A tyrosine on one of the target's strands, with valine and leucine side chains nearby and charged loops around them, marks the site in question. The target is a membrane-bound inhibitor of c-type lysozyme from Hyphomicrobiales, and the binder is a 78-residue miniprotein.

Target sequence: MSFRLLSRLSTAVSLLLLPAIAEAKLARCFTTSDGYYDCDFRATDKDGSFEISAKRKPRYILVMEEPGLASAFVNLGTDRNVSLPGKFKRNKQDLACWFNDESRTRICAW

Starting binder: QSEEEIEKAIEKVKKAAEKAGGDPTITSVEYRAKDGVIYFFFNVGGQPYMLIAPADDLKVAMILPIPDAEAYIRKLAQ

Predicted complex (target, then binder):
């Protein structure tokens, strides 16, 4: 009596569901609206776009338009992202910081 | 529900005014609502600001200077 059936049938299908693993990391954040706070930083593309978030804080989203220049959005816990006015330029003296000359708003993640 | 949300936004505006200049004199307030988000535009000592918050929960809000509030309001109407 030999049982060899087996088991080769079922293993191939699930691996396609391994999504991009969120690479969030702990950071120290500053925004002009919220001051300094501990946050999660998550890269969202290979061009330097990112998100920063923390409990009970806006989620800030920077999308690179070109090196050192970003559009910004904020998510406040709804299904909508709100576009922020103006553009954010990277600070050459502190590469973790972005400044918007139009709104005088700073966003940093260290 | 919307009147209570407006009162909460006004309270945040007053707090922002005190924080920004120590004199909370507010000289202009405009209100817009779009897609579950409330926008308040106000001046503190002549300087223009915007507060953005969820319409149903003002616990998470952003306040920022907005020198050209009219341009931003026009984009909201699109």
């Amino acid at each position: 009596m030999s049982f060899r059936l087996l088991s080769r049938l079922s293993t191939a299908v699930s691996l396609l569901l391994l999504p991009a693993i969120a690479e969030a990391k702990l950071a120290r954040c500053f925004t002009t609206s919220d001051g300094y706070y501990d946050c999660d930083f998550r890269a969202t593309d290979k061009d330097g776009s990112f998100e920063i978030s923390a409990k009970r804080k806006p989620r800030y989203i920077l999308v690179m338009e070109e090196p050192g220049l970003a559009s910004a959005f904020v998510n406040l816990g709804t299904d909508r992202n709100v576009s922020l006015p103006g553009k954010f330029k990277r600070n050459k003296q502190d590469l973790a910081c972005w400044f918007n000359d139009e709104s005088r708003t700073r966003i940093c993640a260290w | 529900q919307s009147e209570e949300e407006i009162e909460k936004a006004i309270e945040k505006v007053k707090k922002a005014a005190e924080k920004a200049g120590g004199d909370p004199t507010i000289t202009s307030v405009e209100y817009r609502a779009k897609d579950g988000v409330i926008y308040f535009f106000f001046n503190v000592g002549g300087q223009p600001y915007m507060l953005i918050a969820p319409a149903d929960d003002l616990k998470v809000a952003m306040i920022l200077p907005i020198p050209d509030a009219e341009a931003y309001i026009r984009k909201l109407a699109q």

Every structure and every change in binding described here is a computed prediction, with nothing measured. Each mutant is made from the best design so far, the incumbent, and compared with it.

Modelling M62L against the target places it below the incumbent. The binder's Met62, on strand 4, lies against the target's Tyr60, Val74 and Leu84. Leucine keeps Val74 and picks up Pro58 but loses the other two, while the binder's Val60 lets go of Arg56 and Pro58. This hydrophobic patch seems to need methionine's longer, unbranched reach.

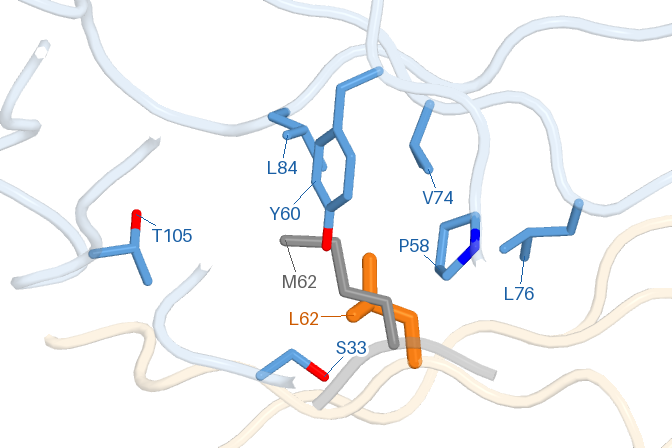
M62L beside the target's Pro58, Tyr60, Val74 and Leu84, with the old side chain gray, the new one orange and target residues blue. Dashes in these pictures mark polar contacts in a single prediction; a bond that most other predictions lack is treated as absent in the text.

For K59Q, the predicted binding outlook is neutral. The binder's Lys59, in a loop, only grazes the target's Arg56, and glutamine makes no lasting contact, so little is at stake.

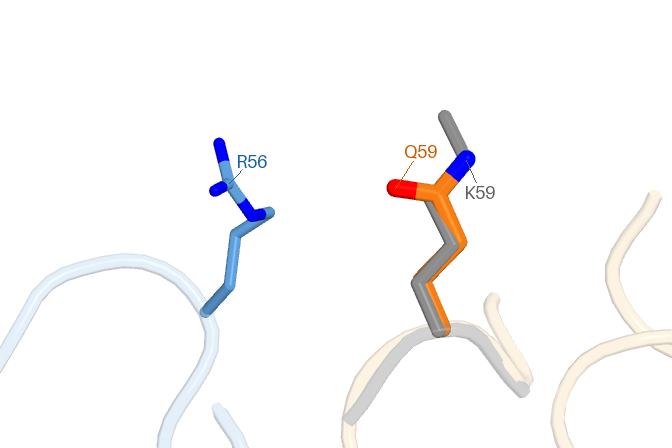
K59Q near the target's Arg56.

As far as predicted binding goes, K59R/V60A/Y72N is very detrimental, and the binder can no longer be placed reliably. Its Val60 had nestled against the target's Arg56, Lys57, Pro58 and Leu76. Its Tyr72, on helix 2, had covered Pro85 and hydrogen-bonded to the Ser83 backbone. Shrinking either could be costly, but the effects cannot be separated here.

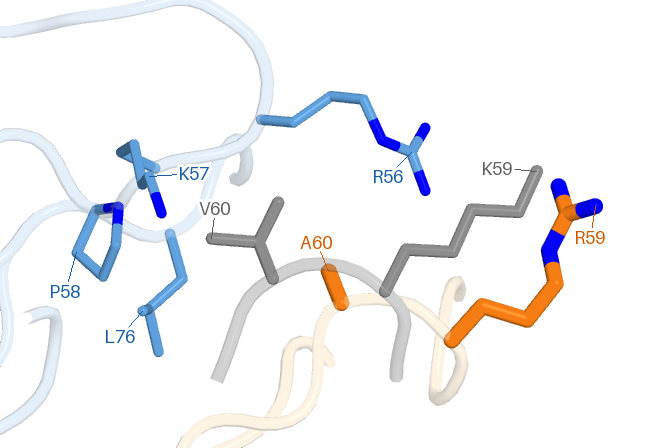
V60A and K59R laid onto the earlier pose, by the target's Arg56, Lys57, Pro58 and Leu76.

Y72D ranks far below the incumbent in the prediction, again without a dependable binding mode. This time the binder's tyrosine is the only change. Aspartate is probably too short to reach the target's Ser83 backbone, and it offers Pro85 a charge in place of an aromatic face.

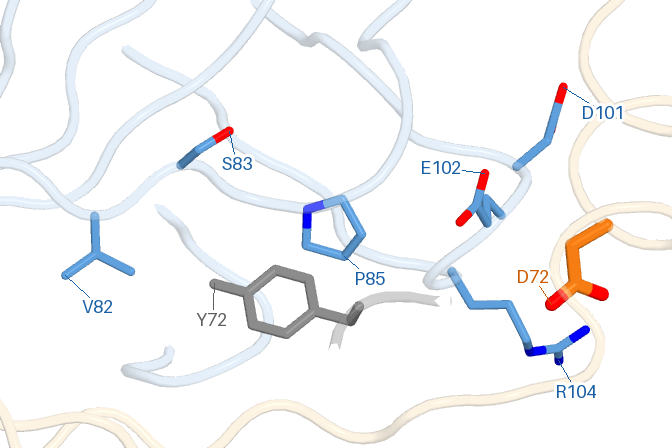
Y72D laid onto the earlier pose, near the target's Ser83, Pro85 and Glu102.

The computed outlook for Q47E/K59T/I63M is positive, and it becomes the incumbent. Locally, little changes: the binder's Glu47 has no persistent partner, Thr59 brushes the target's Arg56, and Met63 retains the backbone hydrogen bond to Ser33. Elsewhere, the binder's Asp35 gains a salt bridge to the target's Arg80. That may contribute, though no single mutation can take the credit.

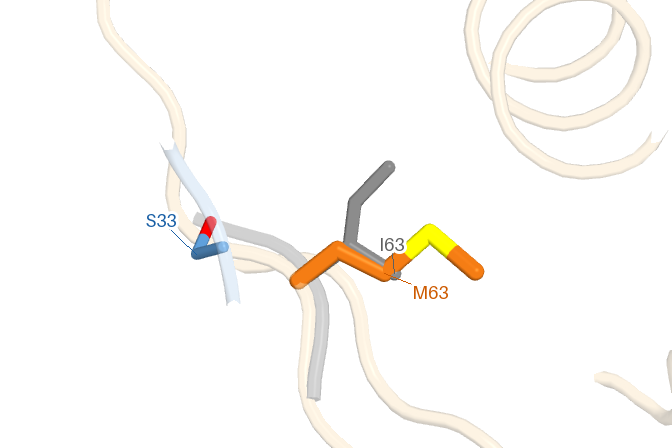
I63M next to the target's Ser33.

For binding, V37M/V60W/P65H is predicted to be detrimental, despite several new contacts. The binder's Met37 adds the target's Leu76 to Val82, His65 reaches Arg104 and the Glu102 backbone, and Glu47 pairs with Arg104. However, Trp60 loses the target's Pro58, and Met63 loses its bond to Ser33. Perhaps the extra bulk unseats the end of strand 4.

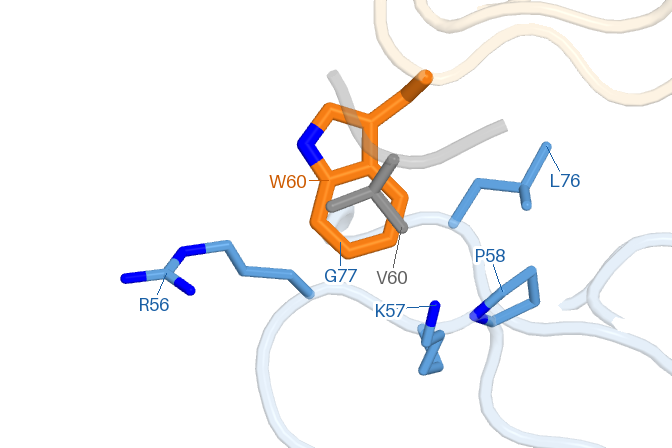
V60W among the target's Arg56, Lys57, Pro58 and Leu76.

Modelling puts Y39L/L64H/Y72V far below the incumbent, with no trustworthy placement. The binder's Tyr39 had rested on the target's Val82, and Leu64 and Tyr72 on Pro85. Losing Tyr72 may be enough, given Y72D, although a polar histidine beside the proline could also hurt.

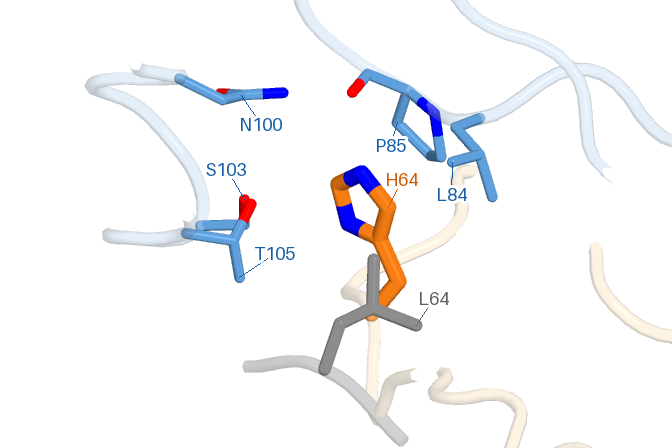
L64H near the target's Leu84, Pro85 and Ser103.

The predicted outlook for Y39D/I52M/P67N is strongly negative. The binder shifts, with Asp39 off the target's Val82 and Asn67 off Glu102. Met52 trades isoleucine's packing against Leu76 and Val82 for a backbone hydrogen bond to Ser83. The binder's Val37 also leaves Val82, and Asp35 leaves Arg80. One hydrogen bond appears to be poor compensation for so much hydrophobic contact.

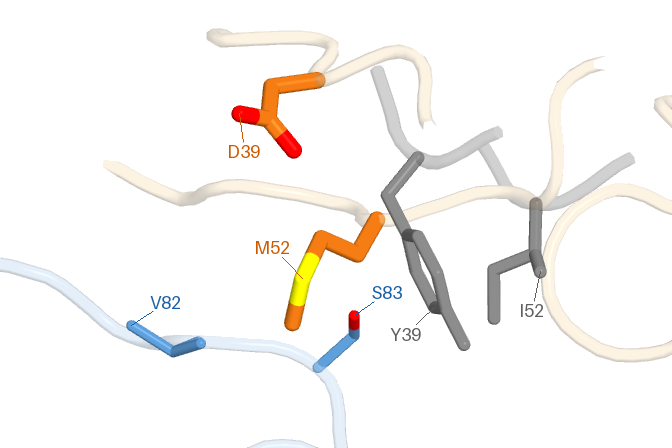
I52M and Y39D by the target's Val82 and Ser83, with the old binder laid onto the new pose.

Where computed binding is concerned, D35Y/M62W/M63Q is highly detrimental and leaves the docking uncertain. The binder gives up the acid that paired with the target's Arg80, and a rigid indole replaces the flexible methionine at Tyr60, Val74 and Leu84. Either is a plausible cause, and an effect of Gln63 cannot be excluded.

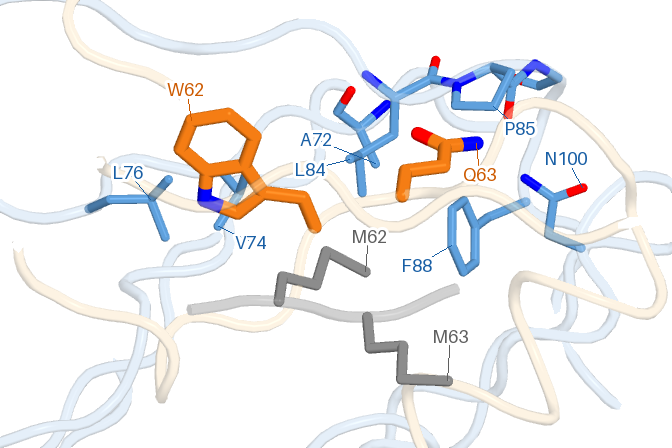
M62W and M63Q laid onto the earlier pose, near the target's Val74, Leu76, Leu84 and Pro85.

P65L is predicted to fall far below the incumbent, with no convincing complex. The binder's Pro65 had sat against the target's Ser103 at the end of strand 4. Proline's backbone restraint may matter in this sequence, but that contact alone does not explain so large a drop.

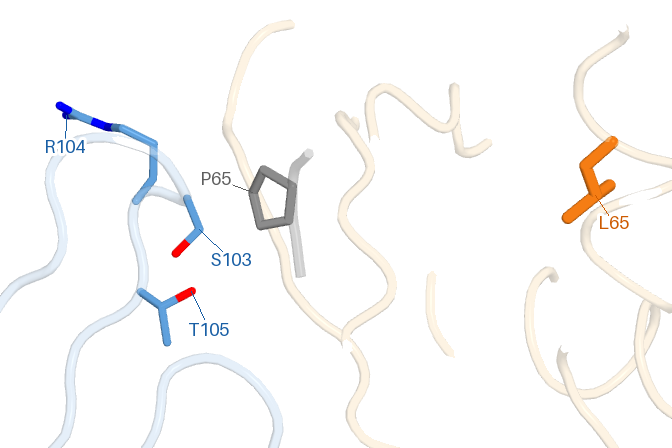
P65L laid onto the earlier pose, beside the target's Ser103, Arg104 and Thr105.

For A16R, the modelled outlook is positive, and this mutant takes over as incumbent. The binder's Ala16, on helix 1, made no sustained contact, whereas arginine hydrogen-bonds to the target's Ser33. Its length and hydrogen-bond donors probably let the helix engage a polar loop that alanine could not reach.

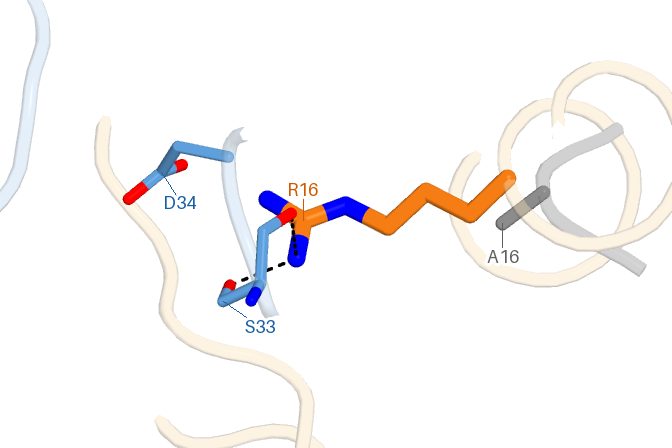
A16R with the target's Ser33 and Asp34.

As for predicted binding, T25E is neutral, and it is not kept. This binder loop position stays clear of the target as either threonine or glutamate.

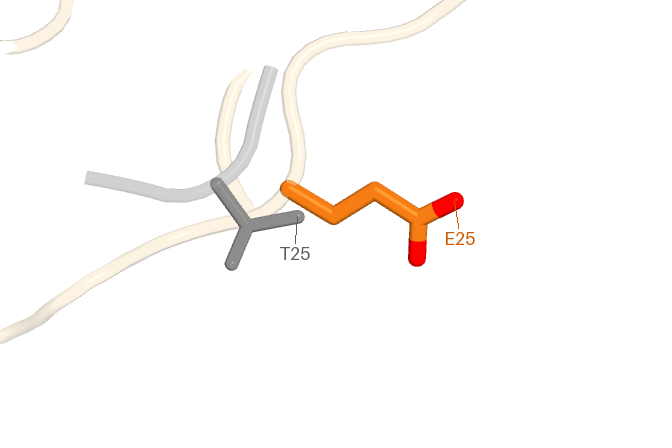
T25E, with no target residue close enough to draw.

The prediction for P54L places it far below the incumbent. The binder's Pro54, on strand 3, fits against the target's Leu76 and Thr78, but leucine only skims Leu76. Although the binder's Ala61 and Met62 gain contact with Leu76, Val37 and Ile52 lose Val82, and Arg16 loses its bond to Ser33. The compact ring seems to help the whole sheet seat properly.

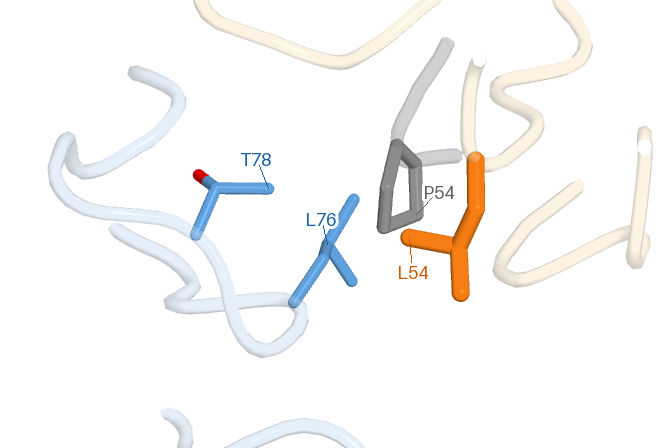
P54L beside the target's Leu76 and Thr78.

The computed outlook for M63V/L64I/P65N is strongly negative. The binder's Val63 keeps the backbone bond to the target's Ser33, Ile64 touches both Pro85 and Ser103, and Asn65 moves from Ser103 to hydrogen-bond with Arg104. The binder's Arg16, however, no longer bonds to Ser33. That may contribute, but the contacts hardly account for the size of the fall.

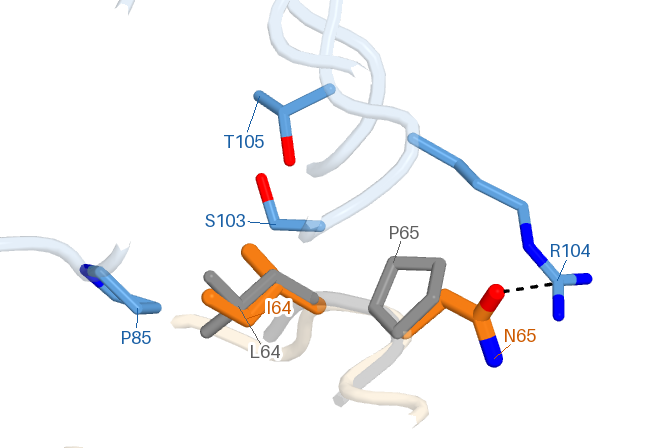
P65N and L64I near the target's Pro85, Ser103 and Arg104.

In terms of predicted binding, V13A/A61S/P65L is beneficial, and it becomes the incumbent. The binder's Leu65 lies against the target's Ser103 and Arg104, and Leu64 gains Ser103. Ala13 is away from the interface, and Ser61 is as lightly engaged as alanine was. P65L did very badly alone, so its effect evidently depends on context. Arg16, Ala13 and Ser61 are all new since then, and the contacts do not show which matters.

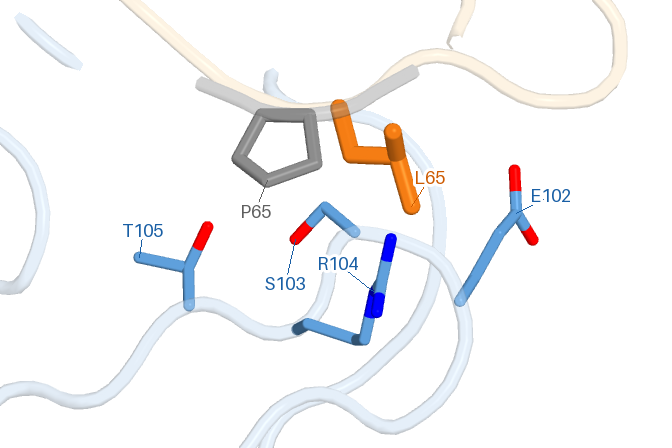
P65L beside the target's Glu102, Ser103, Arg104 and Thr105.

Modelling ranks E18R/L51V/M62L far below the incumbent, with the binding mode unresolved. The binder's Glu18 and Leu51 had no stable target contacts, though changing them could disturb its fold. M62L, already unfavorable alone, is the natural suspect, since methionine had spanned the target's Tyr60, Val74 and Leu84.

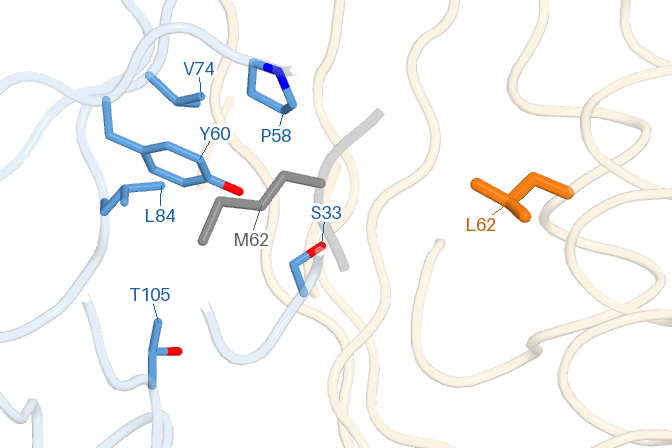
M62L laid onto the earlier pose, among the target's Pro58, Tyr60, Val74 and Leu84.

For R16K/E47K/P54L, the predicted outlook is strongly negative, and the binder shifts. In the incumbent, its Arg16 bonds to the target's Ser33 and the backbone of Thr32 and Ser33, while Glu47 forms a salt bridge with Arg104. Neither lysine holds a contact, and Lys47 would be expected to repel the arginine. Leu54 abandons Leu76 and Thr78 for Arg80, the binder's Asp35 loses Arg80, and Val60 loses Lys57 and Pro58. P54L alone was already very costly, so the lysines' share is unclear.

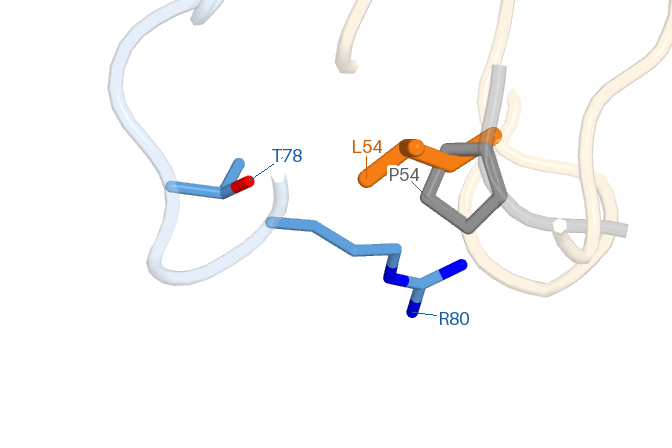
P54L by the target's Thr78 and Arg80, with the old binder laid onto the new pose.

The best design overall carries V13A/A16R/Q47E/K59T/A61S/I63M/P65L. It is predicted to bind far better than the start, with a confidently modelled interface.

Final binder: QSEEEIEKAIEKAKKRAEKAGGDPTITSVEYRAKDGVIYFFFNVGGEPYMLIAPADDLTVSMMLLIPDAEAYIRKLAQ

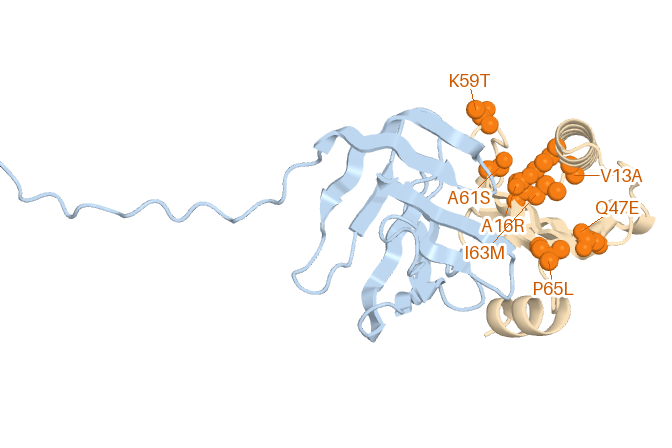
The final complex, with the target pale blue, the binder pale orange and side chains that differ from the start as orange spheres.

For this target, the predictions favor a hydrophobic sheet with well-fitted side chains. Single mutations support keeping the binder's flexible Met62 against the target's Tyr60, Val74 and Leu84, compact Pro54 against Leu76 and Thr78, and aromatic Tyr72 at Pro85 and the Ser83 backbone. With less direct evidence, they favor the binder's Val37, Tyr39 and Ile52 around the target's Val82, Val60 at the Arg56 to Pro58 loop, and Leu64 on Pro85.

Around that core, the predictions favor a long hydrogen-bond donor, the binder's Arg16, at the target's Thr32 and Ser33, along with the backbone bond from position 63 to Ser33. The binder's acidic Asp35 and Glu47 suit the target's Arg80 and Arg104, though neither is tested alone. Binder positions 25 and 59 tolerate the changes tried, while leucine at 65 is favored only in the final context. The changes to avoid are leucine at 54 or 62, a small residue at 72, and trading hydrophobic packing for isolated polar contacts.